Shaping a minibinder for a cyanobacterial 8-oxo-dGTP diphosphatase

A glutamate stands out on one helix of our target, an 8-oxo-dGTP diphosphatase from Cyanobacteriota. It is a negative charge in a patch of otherwise uncharged side chains, spread over that helix, the loop after it and a neighboring strand. The structures we will discuss are models, so every effect on binding is a prediction rather than a measurement.

Here is the target: MTDSLPRKQIGVAIIINDRGEILIDRRLDQGSMANLWEFPGGKVEPGESFEECVIREIKEEIGLEIAIEQHLATFDHDYPQFHLTFGAYHCSIVTGEPKAIACQEVRWVTPKELNNFTFPEANYVLIELIQTQLTQQSNPEQ

And here is the 79-residue starting binder: SLEEMAASYLSYVVGRFDDGKLTAEIFVMVVVILAEQFVAQGGRASDFIRILEEASADAGPEAREAARESIEEIRRKLQ

The two are predicted to dock like this:
């Protein structure tokens, strides 16, 4: 039992296609975060795991059926008013093509192209993990 | 091997920091996550720390300081 500040749990999908490209979306919001790019995802609902959240959110927002390939990271980011816990997963496409159902735009980008976009600060943790673990930088080229 | 992969990942992240591409805060968070994964896969935190020290040995002074901060956090969380 806690008297702590409100907690929000955010499921994040790092969706990679057969060409090694990563799906990003662009926010519709007109507030301070307007026009920023982000990895798709959303709030975990009561009784839902991070994995269930990721699968549900991607179907609702993007129209893709995805499979969880591996857990990438769980990490916290704190704001004065509340705490965020991110659960991020490497995902593959089972079926479908991405659609901008609940965002302004969806785009496939290469790992190098990620550096051309502006993300909320916490997402840069994920970018570095993608670059090390998910794109073959850790292995000798062969 | 687990150690070879950690060395490769850490060399990449240290290089990114030396190139001015990461803040110290992001660097430390990434390194600690990599350490947690290393331990979860059966590695020892002390071996990861040694690999980080090796990867950052020839880096600039700010990268060496960020590595030291990472080591402090690794010891706090994983020991």
């Amino acid at each position: 039992m806690t008297d702590s500040l409100p907690r929000k749990q955010i499921g994040v999908a790092i969706i990679i296609n057969d060409r090694g490209e990563i799906l990003i979306d662009r926010r519709l919001d007109q507030g301070s975060m307007a026009n920023l790019w982000e990895f798709p995802g959303g709030k975990v609902e009561p009784g839902e795991s991070f994995e269930e959240c990721v699968i549900r959110e991607i179907k609702e927002e993007i129209g893709l059926e995805i499979a969880i390939e591996q857990h990438l990271a769980t990490f916290d980011h704190d704001y004065p008013q509340f705490h965020l816990t991110f659960g991020a997963y490497h995902c593959s496409i089972v079926t479908g093509e991405p659609k901008a159902i609940a965002c302004q735009e969806v785009r496939w980008v290469t790992p190098k192209e990620l550096n051309n976009f502006t993300f909320p600060e916490a997402n840069y943790v994920l970018i570095e993990l993608i670059q090390t673990q998910l794109t073959q930088q850790s292995n000798p080229e062969q | 091997s687990l150690e070879e992969m950690a060395a490769s990942y850490l060399s990449y992240v240290v290089g990114r920091f030396d190139d001015g591409k990461l803040t110290a805060e992001i660097f430390v968070m990434v390194v600690v996550i990599l350490a947690e994964q290393f331990v979860a896969q059966g590695g020892r935190a002390s071996d990861f720390i040694r690999i980080l020290e090796e990867a950052s040995a020839d880096a600039g002074p700010e990268a060496r300081e960020a590595a030291r901060e990472s080591i402090e956090e690794i010891r706090r969380k994983l020991q």

Our glutamate is Glu128. The binder faces it with two helices and their connecting loop. Every residue I mention below position 40 is the binder's, and every one above 70 is the target's. Each variant is compared with the parent sequence, meaning the best design so far.

We begin with L34Y, in the second helix, where leucine rests against Leu129 and Gln133. The result is a large predicted loss. Tyrosine only grazes Gln133 and has no contact with Leu129, suggesting that its ring fits this space poorly.

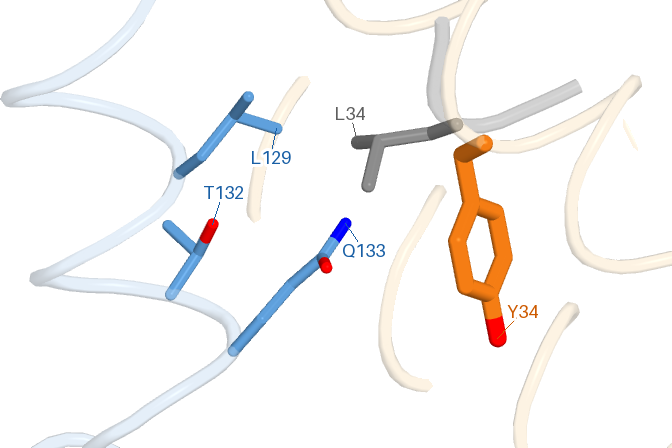
L34Y beside Leu129, Thr132 and Gln133, with the old side chain gray, the new one orange and target residues blue. These views use one predicted model apiece and draw its polar contacts as dashes; some don't hold up in repeat predictions, and the text doesn't count them.

In the first helix, Y12K replaces a tyrosine lying against Gln131 and Thr132. This variant ranks better and becomes the parent sequence. Lysine keeps touching Thr132 and hydrogen-bonds to its backbone, while Val13 joins in on Thr132 and Ile26 leaves Tyr124. A flexible amine suits an exposed backbone carbonyl, which may contribute in this setting.

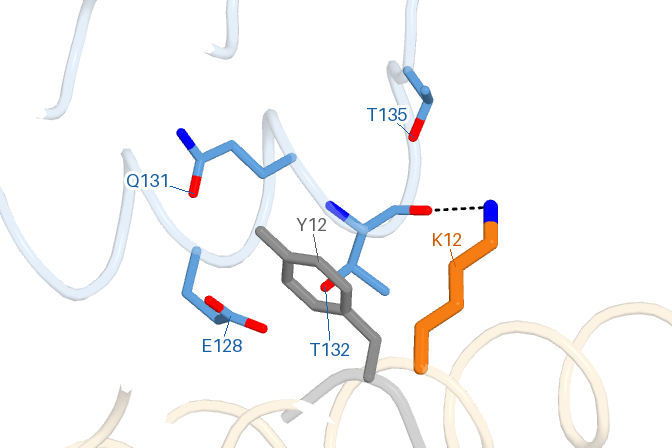
Y12K with Glu128, Gln131, Thr132 and Thr135.

Now take Y9D with R16K, both in the first helix. Tyr9 touches Thr132 and Gln133, while Arg16 forms a salt bridge with Glu128 and a hydrogen bond with Gln131. The ranking is essentially unchanged, so neither mutation is kept. Aspartate touches Thr132 and hydrogen-bonds to Gln133, and lysine reproduces the arginine's interactions, as another long cation plausibly would.

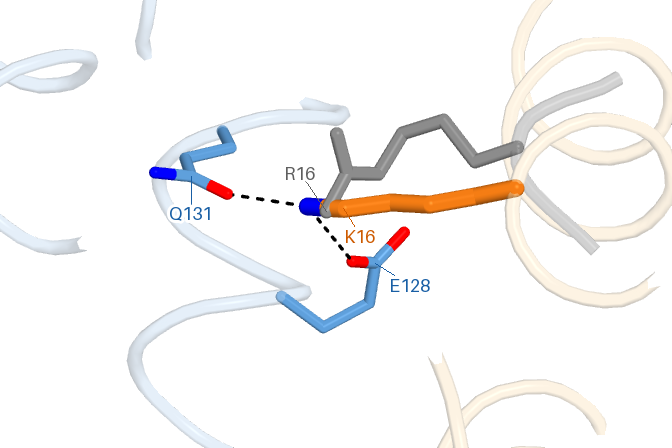
R16K with Glu128 and Gln131.

The next variant pairs R16K with I26L. Arg16 has the same partners, and Ile26, in the second helix, touches only Val125. We get a predicted gain, and both mutations enter the parent sequence. Lysine preserves the polar contacts, and leucine spans Tyr124, Val125 and Glu128, although Val30 loses Val125 and Leu34 loses Leu129. Leucine's wider reach is an attractive explanation, but neither mutation is tested alone.

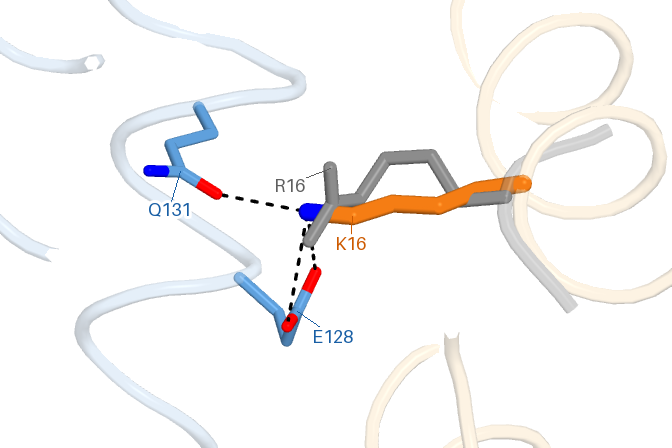
R16K beside Glu128 and Gln131, in the variant that also carries I26L.

One turn along, V30I enlarges a valine that leans on Glu128. This is expected to hurt. Isoleucine touches that same residue and nothing new, so the contacts leave the loss unexplained.

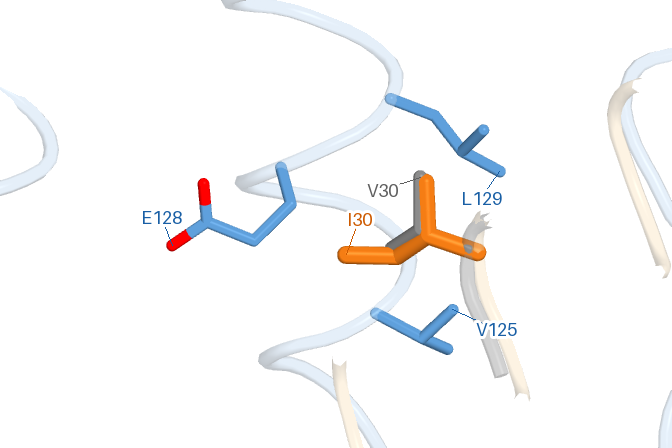
V30I among Val125, Glu128 and Leu129.

K21R changes a loop lysine with no stable contact to the target. It ranks about level and is not adopted. Arginine finds no partner either, and although Leu26 loses touch with Glu128, swapping cations away from the interface seems to matter little.

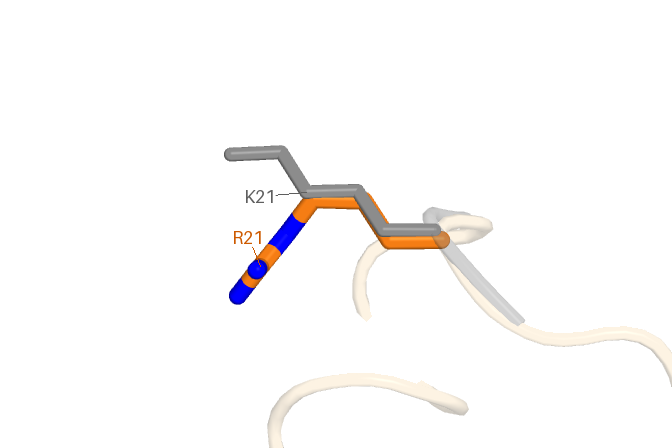
K21R, with no target residue near enough to draw.

With I33G, we remove a second-helix side chain that sits against Ala73 on the strand and Leu129 on the target helix. The variant ranks far worse. Glycine holds neither contact, and Lys12 stops resting on Thr132, though Leu34 regains Leu129. The likely costs are an emptied hydrophobic space and glycine's tendency to loosen a helix.

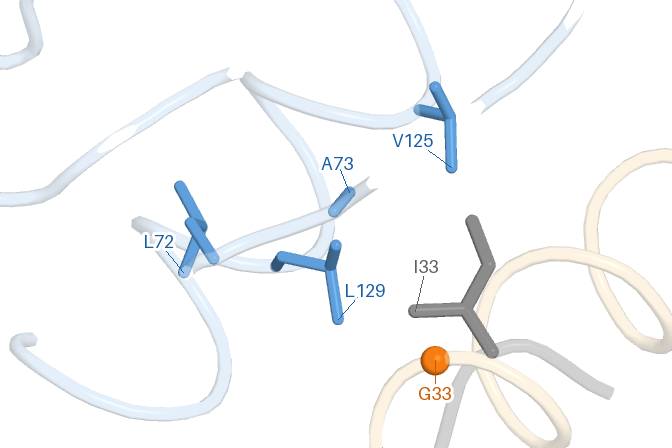
I33G with Leu72, Ala73, Val125 and Leu129.

Consider L26F together with Q37N. Leu26 covers Tyr124, Val125 and Glu128, and Gln37, further down the second helix, hydrogen-bonds to Gln133 and the backbone of Leu72. The predicted loss is large. Asparagine keeps both bonds, but phenylalanine trades Tyr124 and Glu128 for His77 and Glu121, and Lys12 loses its backbone bond. The ring may shift the binder, though the shorter amide could share the blame.

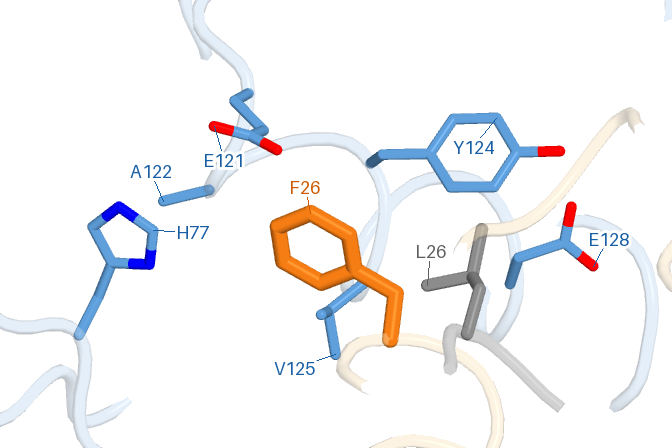
L26F with His77, Glu121, Ala122, Tyr124, Val125 and Glu128.

Y9R replaces a tyrosine that, in the current parent sequence, lies across Thr132, Gln133 and Gln136. It ranks worse. Arginine adds a hydrogen bond to Gln133 but gives up Gln136, and Lys12 loses its hold on Thr132. Perhaps a second long cation so close by disturbs that lysine.

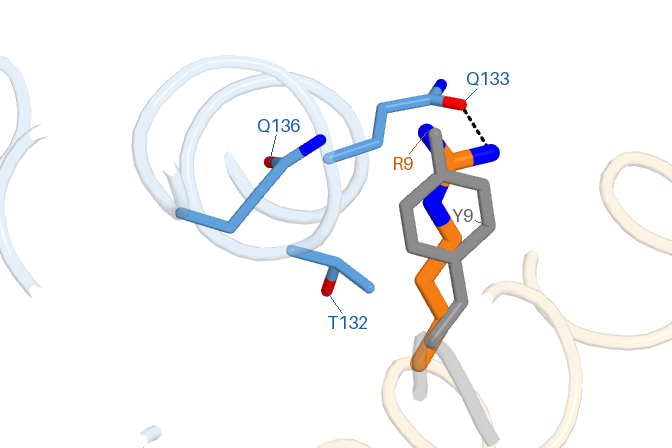
Y9R with Thr132, Gln133 and Gln136.

Next, Y9D changes the same tyrosine while L22Y changes a loop leucine resting on Glu128. Together they are expected to hurt a great deal. Aspartate touches only Thr132, and the new tyrosine hydrogen-bonds to Glu128 while Leu26 loses contact with it. Y9D was tolerated in an earlier pairing, which casts suspicion on the loop ring without proving the case.

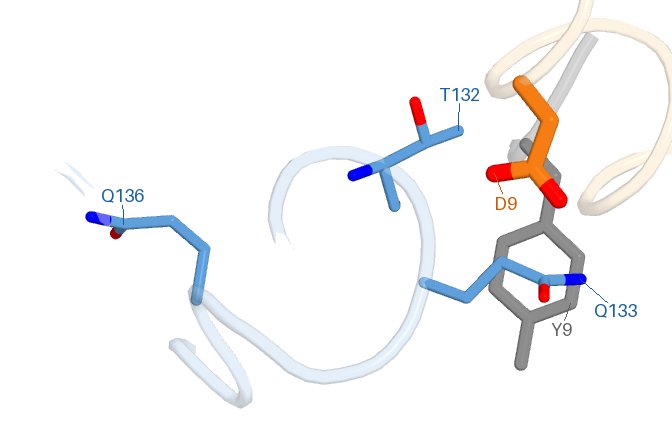
Y9D with Thr132, Gln133 and Gln136.

What about Y9N alone, again replacing the ring that spans Thr132, Gln133 and Gln136? We see no appreciable predicted change, and Tyr9 stays. Asparagine touches just Thr132, Lys12 keeps its contacts, and Leu34 regains Leu129. The ring's broad coverage appears dispensable when a small polar residue takes its place.

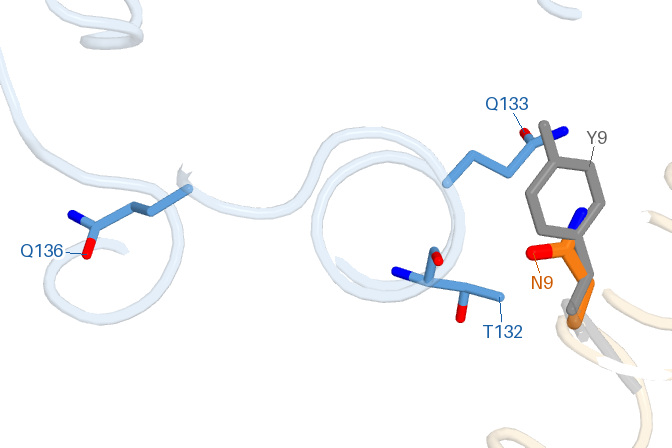
Y9N with Thr132, Gln133 and Gln136.

S8A and L22F alter a first-helix serine that brushes Gln136 and the loop leucine on Glu128. The pair brings a predicted loss. Alanine has no lasting contact, and phenylalanine simply touches Glu128. An aromatic ring may suit this spot beside a carboxylate poorly, but we cannot separate the two mutations.

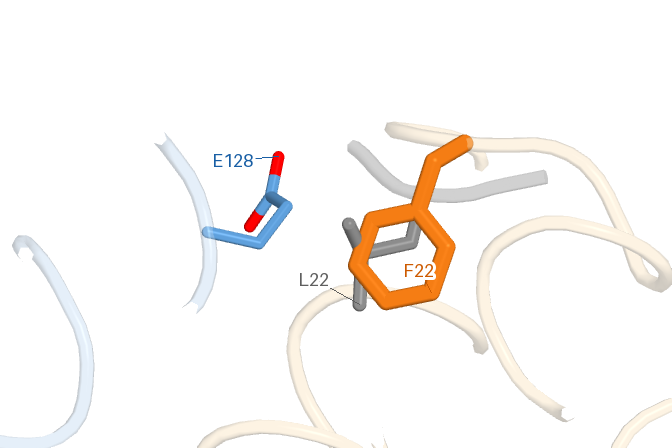
L22F beside Glu128.

Y9K comes with K12Q. Tyr9 covers its three partners, and Lys12 touches Thr132 and Gln136 while bonding to the Thr132 backbone. This variant ranks much worse. Lys9 retains Thr132 and Gln133, but Gln12 barely reaches Gln131 and Thr132, and Val13 loses Thr132. The first helix seems to lose its seating, through either mutation or both.

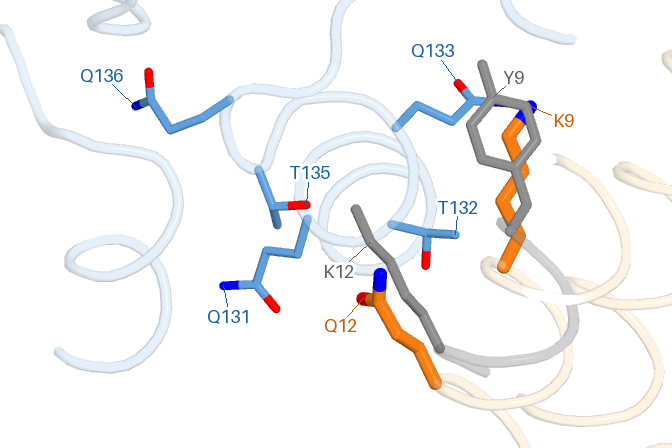
Y9K and K12Q with Gln131, Thr132, Gln133, Thr135 and Gln136.

Now we combine L22K, at the leucine on Glu128, with I33W, at the isoleucine on Ala73 and Leu129. A large loss is predicted. The binder cannot be placed with confidence, so there are no new contacts to read. Tryptophan may be too bulky between strand and helix, but the loop lysine could also be responsible.

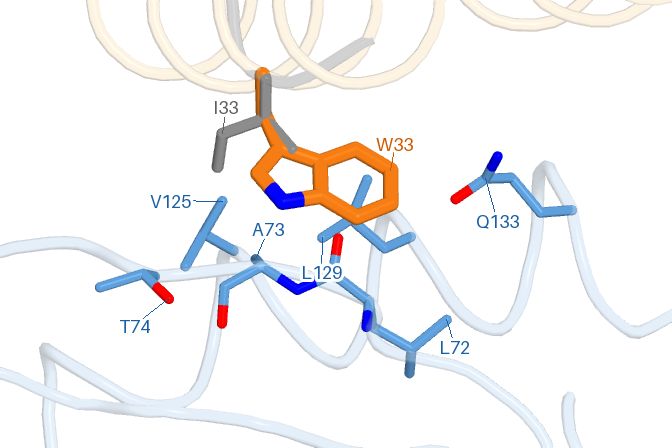
I33W, overlaid on the earlier design's pose, with Leu72, Ala73, Thr74, Val125, Leu129 and Gln133.

K12Y restores the original tyrosine in place of the lysine that touches Gln136 and bonds to the Thr132 backbone. The two rank about the same, and Lys12 stays. Tyrosine lacks the bond but lies against Thr132 and Gln136, while Met5 and Tyr9 reach Gln137 and Leu34 regains Leu129. These additions may compensate, so lysine's earlier advantage appears to depend on the surrounding sequence.

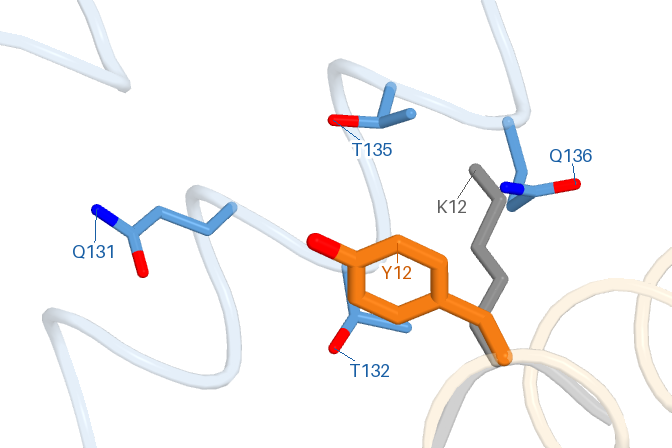
K12Y with Gln131, Thr132, Thr135 and Gln136.

In the second helix, M29F replaces a methionine lying on Val125. The mutation is expected to hurt. Phenylalanine keeps Val125 and adds Phe75, so the contacts alone do not account for this. Possibly a flexible chain fits more comfortably than a rigid ring.

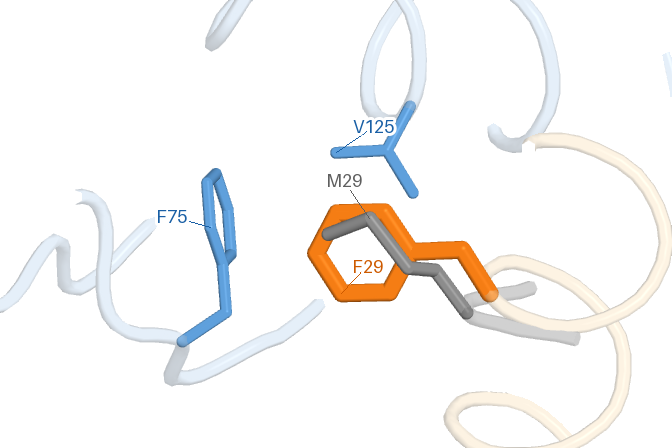
M29F with Phe75 and Val125.

Y9I puts a branched hydrophobic side chain where tyrosine meets Thr132, Gln133 and Gln136. It ranks far worse. Isoleucine keeps the first two, but Lys12 loses both its bond and its packing with Thr132. The same happens with Arg9 and not with Asn9, suggesting that position 9 matters partly through its effect on Lys12.

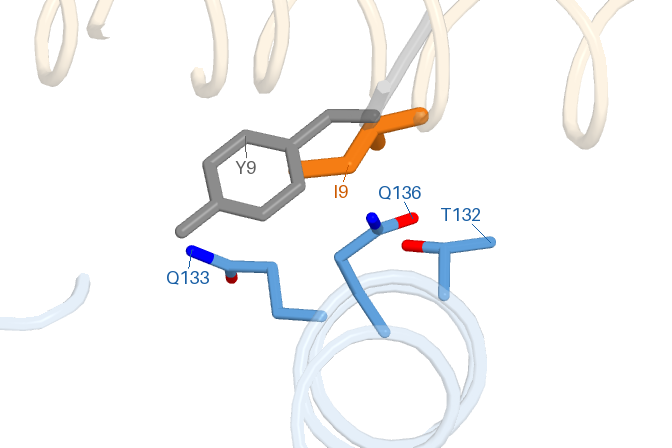
Y9I with Thr132, Gln133 and Gln136.

L34D places an acid where leucine touches Gln133. Here the predicted loss is large. Aspartate hydrogen-bonds to Gln133, but Tyr9 loses Thr132 and Leu26 loses Glu128. A charge near hydrophobic Leu129 is probably costly, and with the tyrosine result, this suggests a need for leucine's size and nonpolar character.

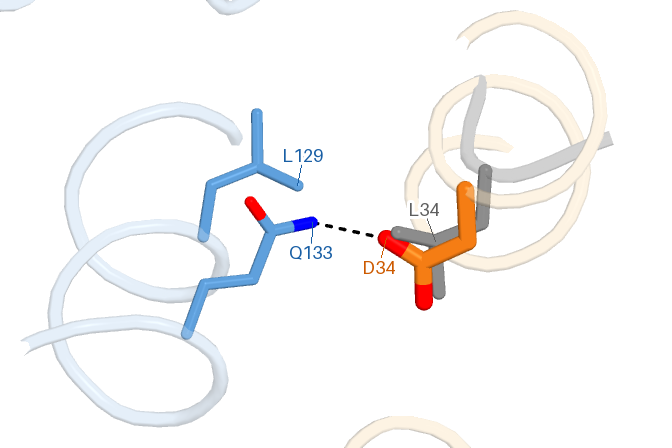
L34D with Leu129 and Gln133.

The best design overall therefore carries Y12K, R16K and I26L. It ranks far better than the start, and its interface is predicted with confidence.

Its sequence is: SLEEMAASYLSKVVGKFDDGKLTAELFVMVVVILAEQFVAQGGRASDFIRILEEASADAGPEAREAARESIEEIRRKLQ

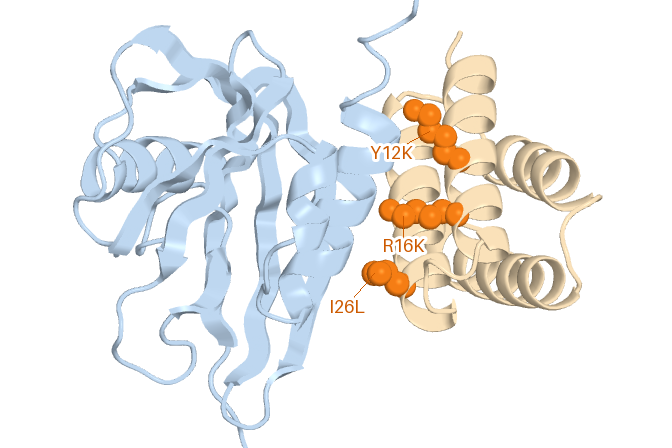
The final complex, with the target pale blue, the binder pale orange and side chains that differ from the start as orange spheres.

So what does this target want? The predictions favor moderately sized nonpolar side chains along the second helix: Leu26 across Tyr124, Val125 and Glu128, Met29 on Val125, Val30 on Glu128, Ile33 against Ala73 and Leu129, and Leu34 by Gln133. Around them, they favor Leu22 in the loop, a cation at 16 to meet Glu128 and Gln131, and Gln37 linking Gln133 to the Leu72 backbone. Near Thr132, Val13 adds packing, position 12 accepts lysine or tyrosine, and position 9 accepts tyrosine or a small polar residue.

The models argue against rings at 29 and 34, an acid at 34, glycine at 33, isoleucine at 30, and arginine or isoleucine at 9. Rings at 22, 26 and 33 are also suspect, though seen only alongside other mutations. An extra hydrogen bond is not enough to improve predicted binding here, especially when it comes at the expense of a neighbor's fit.